The starting design is a miniprotein of 82 residues, modelled with its second and third helices lying against region 2 of an actinomycete sigma-70 factor, part of the protein that guides bacterial RNA polymerase to promoters. Every structure and outcome here is a computed forecast, and none has been measured in a laboratory.

Target sequence: MGDLDEAASVFTGVRPRLFGIAYRMLGSASEADGLLQDVWLRWQATDRSVVDNPGAFLATTTTRLAIDELRSARARRETYVGPWLRSRSTPARTRSWVPSAGRRWNSRS

Starting binder: SKEREKLIKELKKLIKEFVKKAAKNKLMKKLKALYEFYEEEGSEEGALDFVKLLDENKDEFPKELQKYIDKLVKIKDKIEDA

Structure prediction before any mutation:
Amino acid sequence: MGDLDEAASVFTGVRPRLFGIAYRMLGSASEADGLLQDVWLRWQATDRSVVDNPGAFLATTTTRLAIDELRSARARRETYVGPWLRSRSTPARTRSWVPSAGRRWNSRS
Amino acid sequence: SKEREKLIKELKKLIKEFVKKAAKNKLMKKLKALYEFYEEEGSEEGALDFVKLLDENKDEFPKELQKYIDKLVKIKDKIEDA
Repeated sequence: MGDLDEAASVFTGVRPRLFGIAYRMLGSASEADGLLQDVWLRWQATDRSVVDNPGAFLATTTTRLAIDELRSARARRETYVGPWLRSRSTPARTRSWVPSAGRRWNSRS
Repeated sequence: SKEREKLIKELKKLIKEFVKKAAKNKLMKKLKALYEFYEEEGSEEGALDFVKLLDENKDEFPKELQKYIDKLVKIKDKIEDA
């Protein structure tokens, strides 16, 4: 059994519990599944010979990534809600805005 | 060592008290699943990682709980030095 096969066996064995953690934190099965794909990639890249408790390591990794996602989502909400909800008195920050068919910018300015 | 084991037992006790004290905190509510996992596993690594995670996210807690986290970190540091 190869090193990657052993890593997959460990991950698969604990995955239902990791999913439970991710789902309880993110509230979305789709987001939880995406997070666990990232956890799997990190597990593959880990020097597993120095990991004394793979379950604890993976549960903590899952949680750390979920916290990062919650912070990222909060930051996106605060950015979009603030500028767009108050008014458009400041110039839009979207420089990639495409105003018309043919993708010509500023055809009206 | 015997001193290290005593510190680990103390840390786990204080973590449990913190979780009870912080039960209504938004982040702590989301961390409950990890805490439950750590309690079931009983691992030293889990306890140390939990404290590190609390410290990394200390700004999510009110000041009295931040002082509690600081106490946990001091014990964690003693364990890692032992």

In the middle of the interface, the binder's Ala33, Leu34, Phe37 and Leu53 cover a largely nonpolar target patch that includes Ile21, Ala59, Thr63 and Ile67. On either side, the binder's acidic residues meet target arginines: helix 2 pairs with Arg17 and Arg24, and helix 3 with Arg64, Arg71 and Arg74. Each round starts from the best design so far and is compared with it.

What does Leu34→Ile/Glu60→Met do, given that the binder's Leu34 rests on the target's Ala59 and Thr63, and Glu60 forms salt bridges with Arg71 and Arg74?

Prediction: Predicted affinity is about the same, and the starting design stays. Ile34 keeps the same partners, while Met60 gives up the salt bridges and lies along Arg71. The binder's Leu31 and Leu53 gain contacts with Ile67 and Thr60 respectively, so added packing may offset the lost charge pairing.

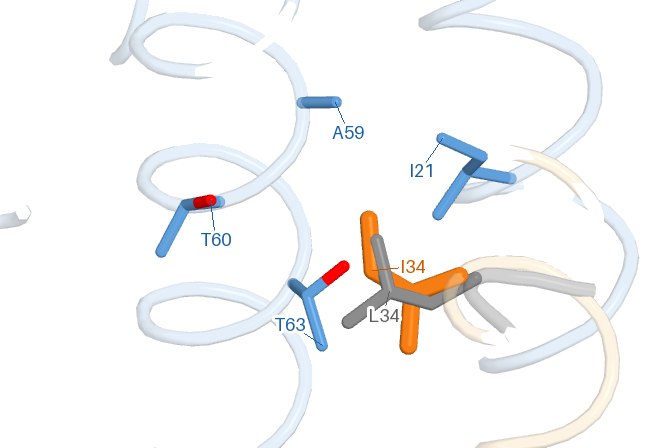
Leu34→Ile near the target's Ala59 and Thr63, with the old side chain gray, the new one orange and target residues blue. Throughout, dashed lines are the polar contacts of just the one model drawn; a bond that most other predictions lack is treated as absent in the text.

The binder's Ala33, in helix 2, sits against the target's Ile21 and Arg24. How does Ala33→Tyr fare?

Prediction: Predicted affinity is lower, and the replacement is dropped. The ring extends to the target's Gly20, but the binder's Glu36 loses its salt bridge with Arg24. A bulky neighbor probably disturbs that pairing.

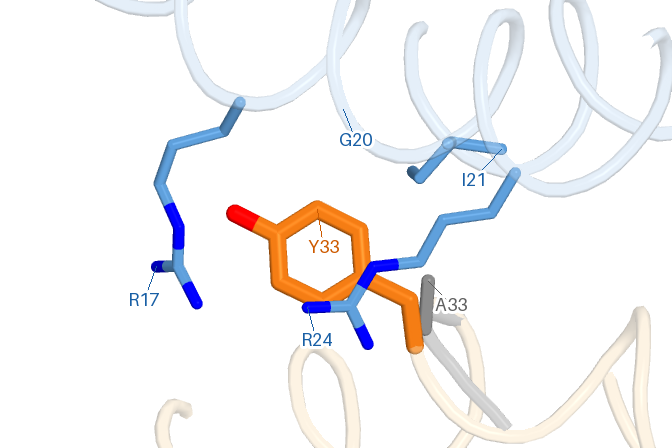
Ala33→Tyr with the target's Gly20, Ile21 and Arg24.

What about Glu41→Gly/Leu53→Gly? The binder's Glu41 pairs with the target's Arg17, and Leu53 leans on Thr63 and Ile67.

Prediction: The pair is set aside with much lower predicted affinity, and the binder can no longer be placed reliably. Glycine removes both side chains and tends to loosen helices, so either replacement could be responsible.

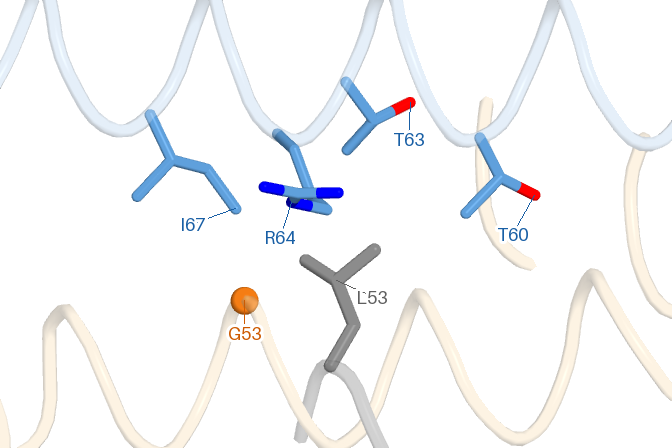
Leu53→Gly by the target's Thr63 and Ile67.

In helix 2, the binder's Leu27 grazes the target's Ile67, and Glu40 forms a salt bridge with Arg17. What follows from Leu27→Tyr/Glu40→Tyr?

Prediction: Predicted affinity is far lower, with no dependable binding arrangement, so neither is kept. Losing the charge opposite Arg17 is one plausible cause, and crowding at position 27 is another.

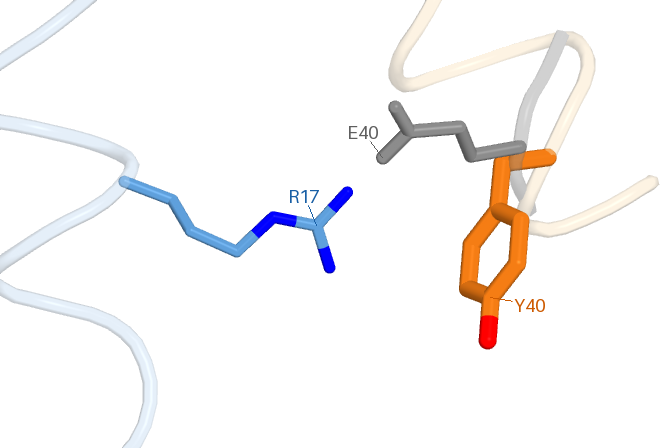
Glu40→Tyr and the target's Arg17.

How about Leu31→Trp/Leu53→Gln, where the binder's Leu31 brushes the target's Met25, Thr63 and Ile67, and Leu53 contacts the last two?

Prediction: This pair is dropped too, as predicted affinity is much lower and the docking is uncertain. Tryptophan may be too large for its space, or glutamine too polar for the surface around Ile67.

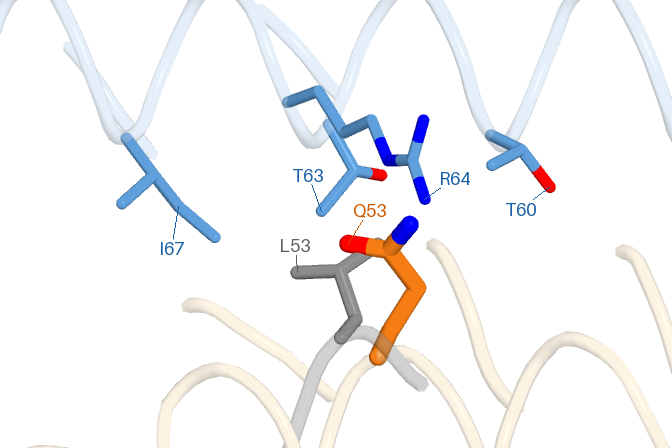
Leu53→Gln near the target's Thr63 and Ile67.

Along helix 3, the binder's Asp49 touches the target's Thr60, one turn from where Leu53 meets Thr63 and Ile67. What does Asp49→Asn/Leu53→Val bring?

Prediction: Predicted affinity is higher, making this the best design so far. Asn49 adds a hydrogen bond to Thr60, while Val53 lightly contacts Thr60, Thr63 and Ile67. The binder's Glu45 now reaches Ala56 and is no longer close to the target's like-charged Asp52. Less negative charge and a smaller nonpolar group may let the helix settle better, though the two effects cannot be separated.

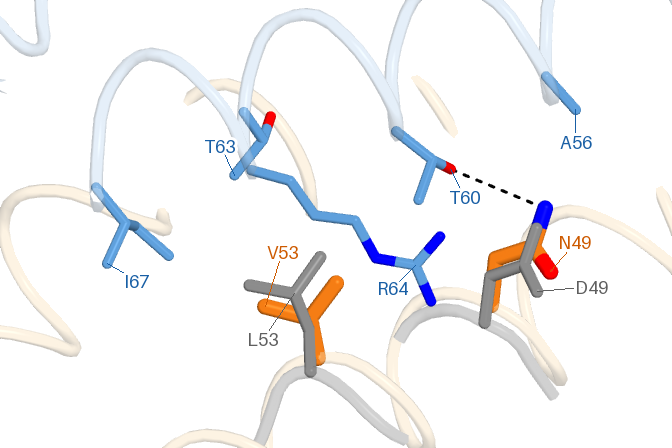
Asp49→Asn/Leu53→Val with the target's Thr60, Thr63 and Ile67.

With the binder's Asn49 bonded to the target's Thr60 and Val53 skimming Thr60, Thr63 and Ile67, what comes of Asn49→His/Val53→Gln?

Prediction: Much lower predicted affinity rules the pair out. His49 touches Thr60 without a hydrogen bond, and Gln53 only brushes Thr63, Arg64 and Ile67. The binder's Leu27 and Asn57 lose Ile67, and its Ser43 loses a hydrogen bond to the target's Asn53. Both variants with glutamine at binder position 53 fare poorly, suggesting a nonpolar preference, although each carries another replacement.

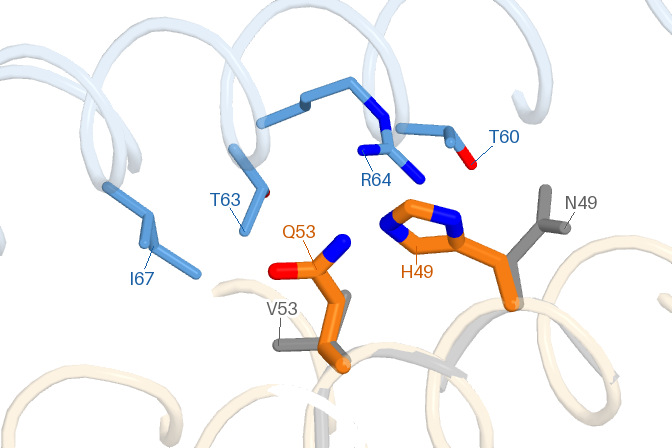
Asn49→His/Val53→Gln facing the target's Thr60, Thr63, Arg64 and Ile67.

The binder's Glu45 hydrogen-bonds to the backbone of the target's Asn53 and touches Ala56, while Asn49 bonds to Thr60. Where does Glu45→Thr/Asn49→Ile lead?

Prediction: Predicted affinity is far lower, no convincing complex emerges, and the pair is discarded. Both new side chains branch close to the backbone, which may suit this end of helix 3 poorly. Threonine may also be too short to reach the target's loop.

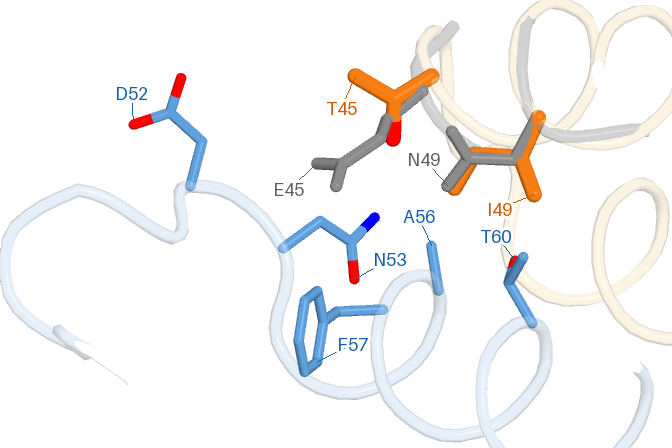
Glu45→Thr/Asn49→Ile near the target's Asn53, Ala56 and Thr60.

What happens with Gly46→Pro, early in the binder's helix 3, where glycine makes only faint contact with the target's Ala56?

Prediction: This single replacement leaves predicted affinity much lower and is not kept. Pro46 presses against Ala56, but the binder's Glu45 loses its packing with Asn53 and Ala56 and comes near Asp52, and Asn49 loses its hydrogen bond. The rigid ring probably displaces a helix that needs to approach closely here.

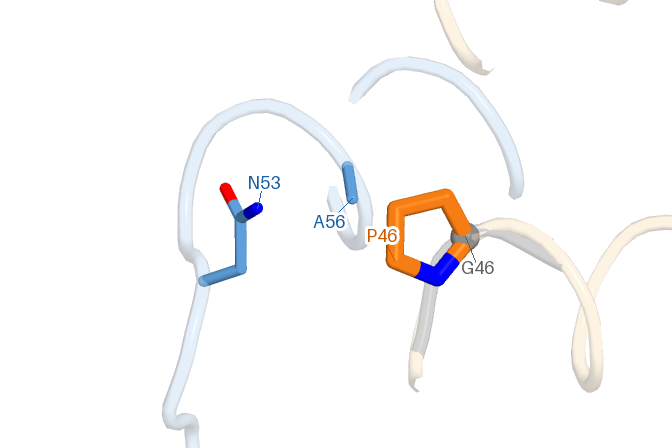
Gly46→Pro beside the target's Asn53 and Ala56.

In the best design so far, Glu41 hydrogen-bonds to the target's Asn53, and Glu60 pairs with Arg71 and Arg74. What is the effect of Glu41→Asp/Glu60→Lys?

Prediction: Predicted affinity is lower, so the pair is left behind. Asp41 preserves the hydrogen bond, but Lys60 puts a positive charge beside Arg71. The binder's Asp59 also loses its bridge to that arginine, and Leu27 loses Ile67. Charge repulsion is the likelier cause.

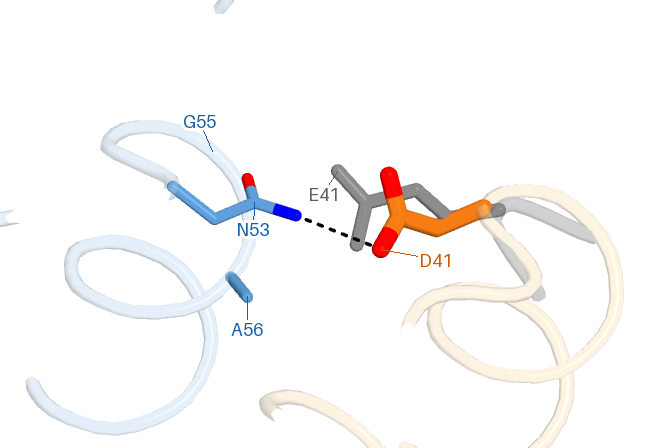
Glu41→Asp with the target's Asn53, Gly55 and Ala56.

And Ala33→Pro/Glu41→Asp, with the binder's Ala33 against the target's Ile21 and Arg24, and Glu41 bonded to Asn53?

Prediction: With higher predicted affinity, this becomes the best design so far. Both positions keep their partners, so the contacts do not explain the gain. Compact proline may fit position 33 more comfortably than tyrosine, but cannot take the credit alone. Asp41 appears tolerable, which strengthens the suspicion against Lys60 in the previous round.

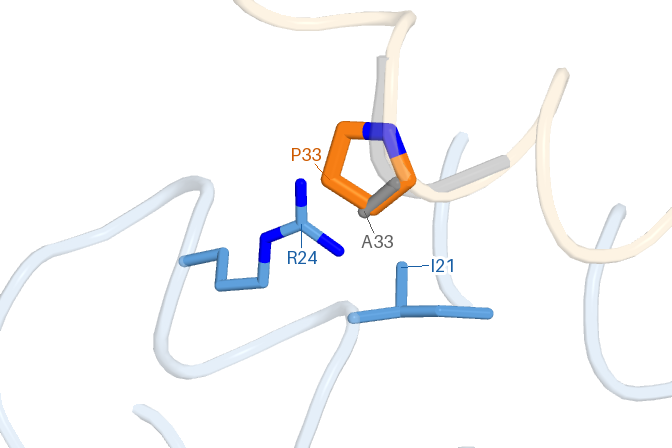
Ala33→Pro against the target's Ile21 and Arg24.

The binder's Lys30, in helix 2, lies across the target's Met25 and Leu70 and hydrogen-bonds to the Met25 backbone. What does Lys30→Leu do?

Prediction: Predicted affinity is essentially unchanged, and lysine stays. Leucine touches both residues without the hydrogen bond, suggesting that a nonpolar stretch of side chain is enough here.

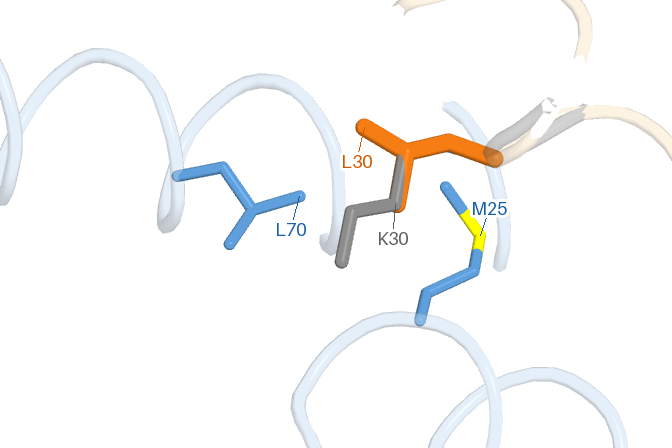
Lys30→Leu by the target's Met25 and Leu70.

How does Glu36→Trp/Glu56→Tyr turn out, when these binder glutamates pair with the target's Arg24 and Arg64 respectively?

Prediction: Predicted affinity is much lower, the binder's position is unresolved, and both glutamates stay. Aromatic rings can stack on arginine, but here they probably fail to make up for a lost salt bridge on each helix.

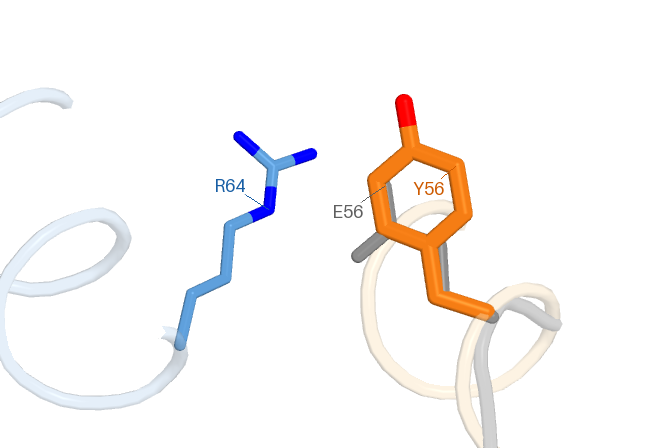
Glu56→Tyr and the target's Arg64.

At the center of the interface, the binder's Leu34 rests on the target's Ala59 and Thr63. What does Leu34→Phe change?

Prediction: Predicted affinity is higher, and Phe34 joins the best design so far. The ring keeps both contacts and adds Thr60. The binder's Leu31 gains contact with Ile67 and Glu60 packs closer to Arg71, though Lys30 loses its hydrogen bond. Phenylalanine likely fills the space over these small target residues more fully than leucine or isoleucine.

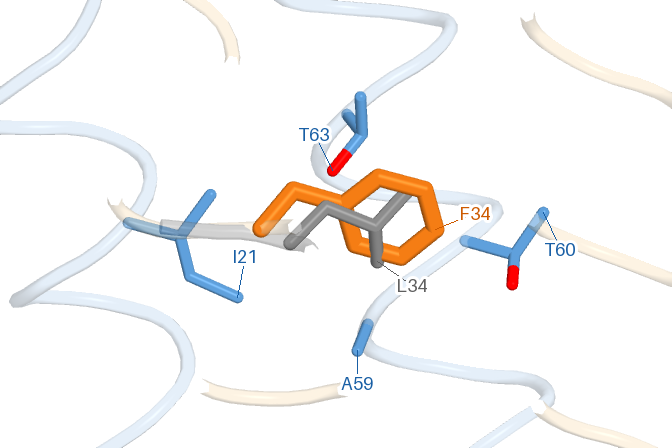
Leu34→Phe over the target's Ala59, Thr60 and Thr63.

The binder's Glu36 pairs with the target's Arg24, and Glu60 with Arg71 and Arg74. What results from Glu36→Val/Glu60→Asp?

Prediction: The pair is dropped, with far lower predicted affinity and no trustworthy placement. Valine cannot form a salt bridge, and aspartate has less reach than glutamate. Since methionine was tolerated at position 60 in the first round, suspicion leans toward the loss of Glu36, without proof.

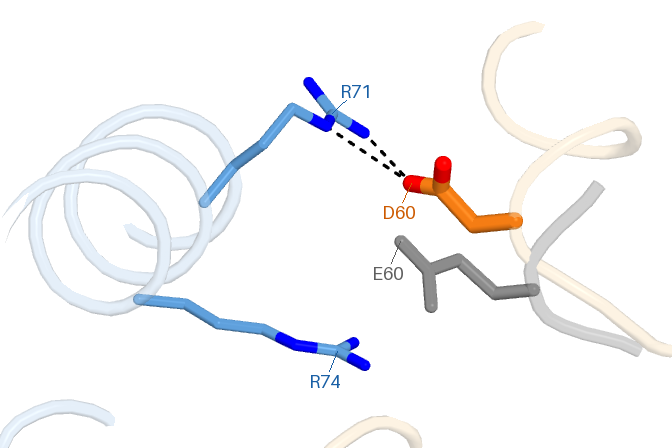
Glu60→Asp near the target's Arg71 and Arg74.

In helix 3, the binder's Lys52 sits near the like-charged target Arg64, while Asn57 touches Ile67 and hydrogen-bonds to Arg71. What does Lys52→Leu/Asn57→Phe yield?

Prediction: Predicted affinity is much lower, and neither replacement survives. Leu52 contacts Arg64 and Ile67, but Phe57 meets Leu70 in place of asparagine's partners. The binder's Asp59 loses its bridge to Arg71, and Glu60 its packing there. Disturbing that polar cluster may outweigh any relief from repulsion.

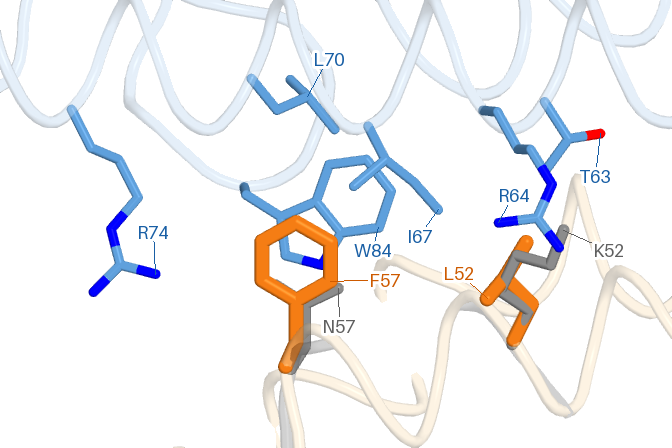
Lys52→Leu/Asn57→Phe among the target's Arg64, Ile67 and Leu70.

What of Asn49→Met on its own, where the binder's asparagine touches and hydrogen-bonds to the target's Thr60?

Prediction: Predicted affinity holds about level, and asparagine is retained. Methionine spreads over the target's Ala56, Phe57 and Thr60, apparently trading the hydrogen bond for packing. Its flexibility may allow a fit that histidine and isoleucine lack, though those were only tried in pairs.

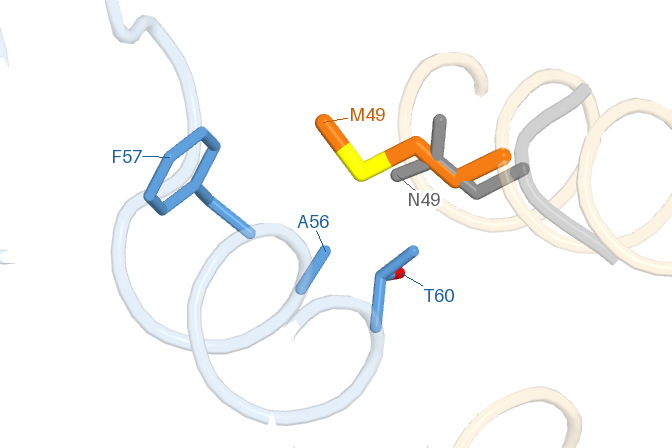
Asn49→Met with the target's Ala56, Phe57 and Thr60.

The binder's Asp59, in helix 3, forms a salt bridge with the target's Arg71. How does the charge reversal Asp59→Lys fare?

Prediction: There is little change in predicted affinity, and aspartate stays. Lys59 makes no lasting target contact. The binder's Glu60 loses its packing against Arg71, while Glu45 gains contact with Ala56. Lysine can probably turn toward solvent here, and this bridge looks dispensable by itself.

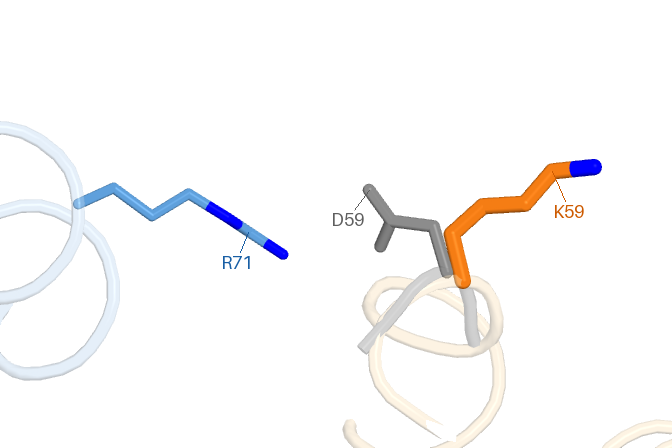
Asp59→Lys and the target's Arg71.

The best design overall carries Ala33→Pro/Leu34→Phe/Glu41→Asp/Asp49→Asn/Leu53→Val. Its interface is modelled with confidence, and its predicted affinity is much higher than that of the start.

Final binder: SKEREKLIKELKKLIKEFVKKAAKNKLMKKLKPFYEFYEEDGSEEGALNFVKVLDENKDEFPKELQKYIDKLVKIKDKIEDA

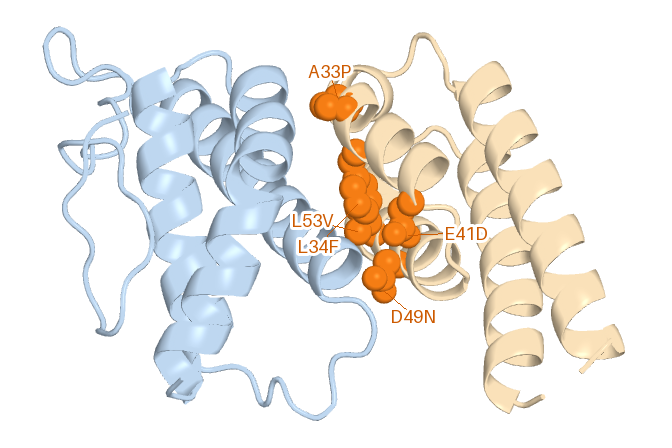
The final complex, with the target pale blue, the binder pale orange and side chains that differ from the start as orange spheres.

For this target, the predictions favor a close-fitting nonpolar center with acidic residues on both flanks. Binder position 34 does best with phenylalanine over the target's Ala59, Thr60 and Thr63, beside Phe37, which was never varied. The favored design has compact proline at 33, valine at 53, glycine at 46 and aspartate at 41. Position 49 accepts asparagine or methionine, and position 30 lysine or leucine.

On the flanks, the predictions favor keeping the binder's Glu36, Glu40 and Glu56 opposite Arg24, Arg17 and Arg64, Asn57 beside Arg71, and Glu45 on the target's loop, although that evidence comes from paired replacements. Asp59 is more negotiable. The clearest things to avoid are tyrosine at 33 and proline at 46. With less certainty, the predictions also disfavor glycine or glutamine at 53, lysine at 60, and aromatic rings in place of the flanking glutamates.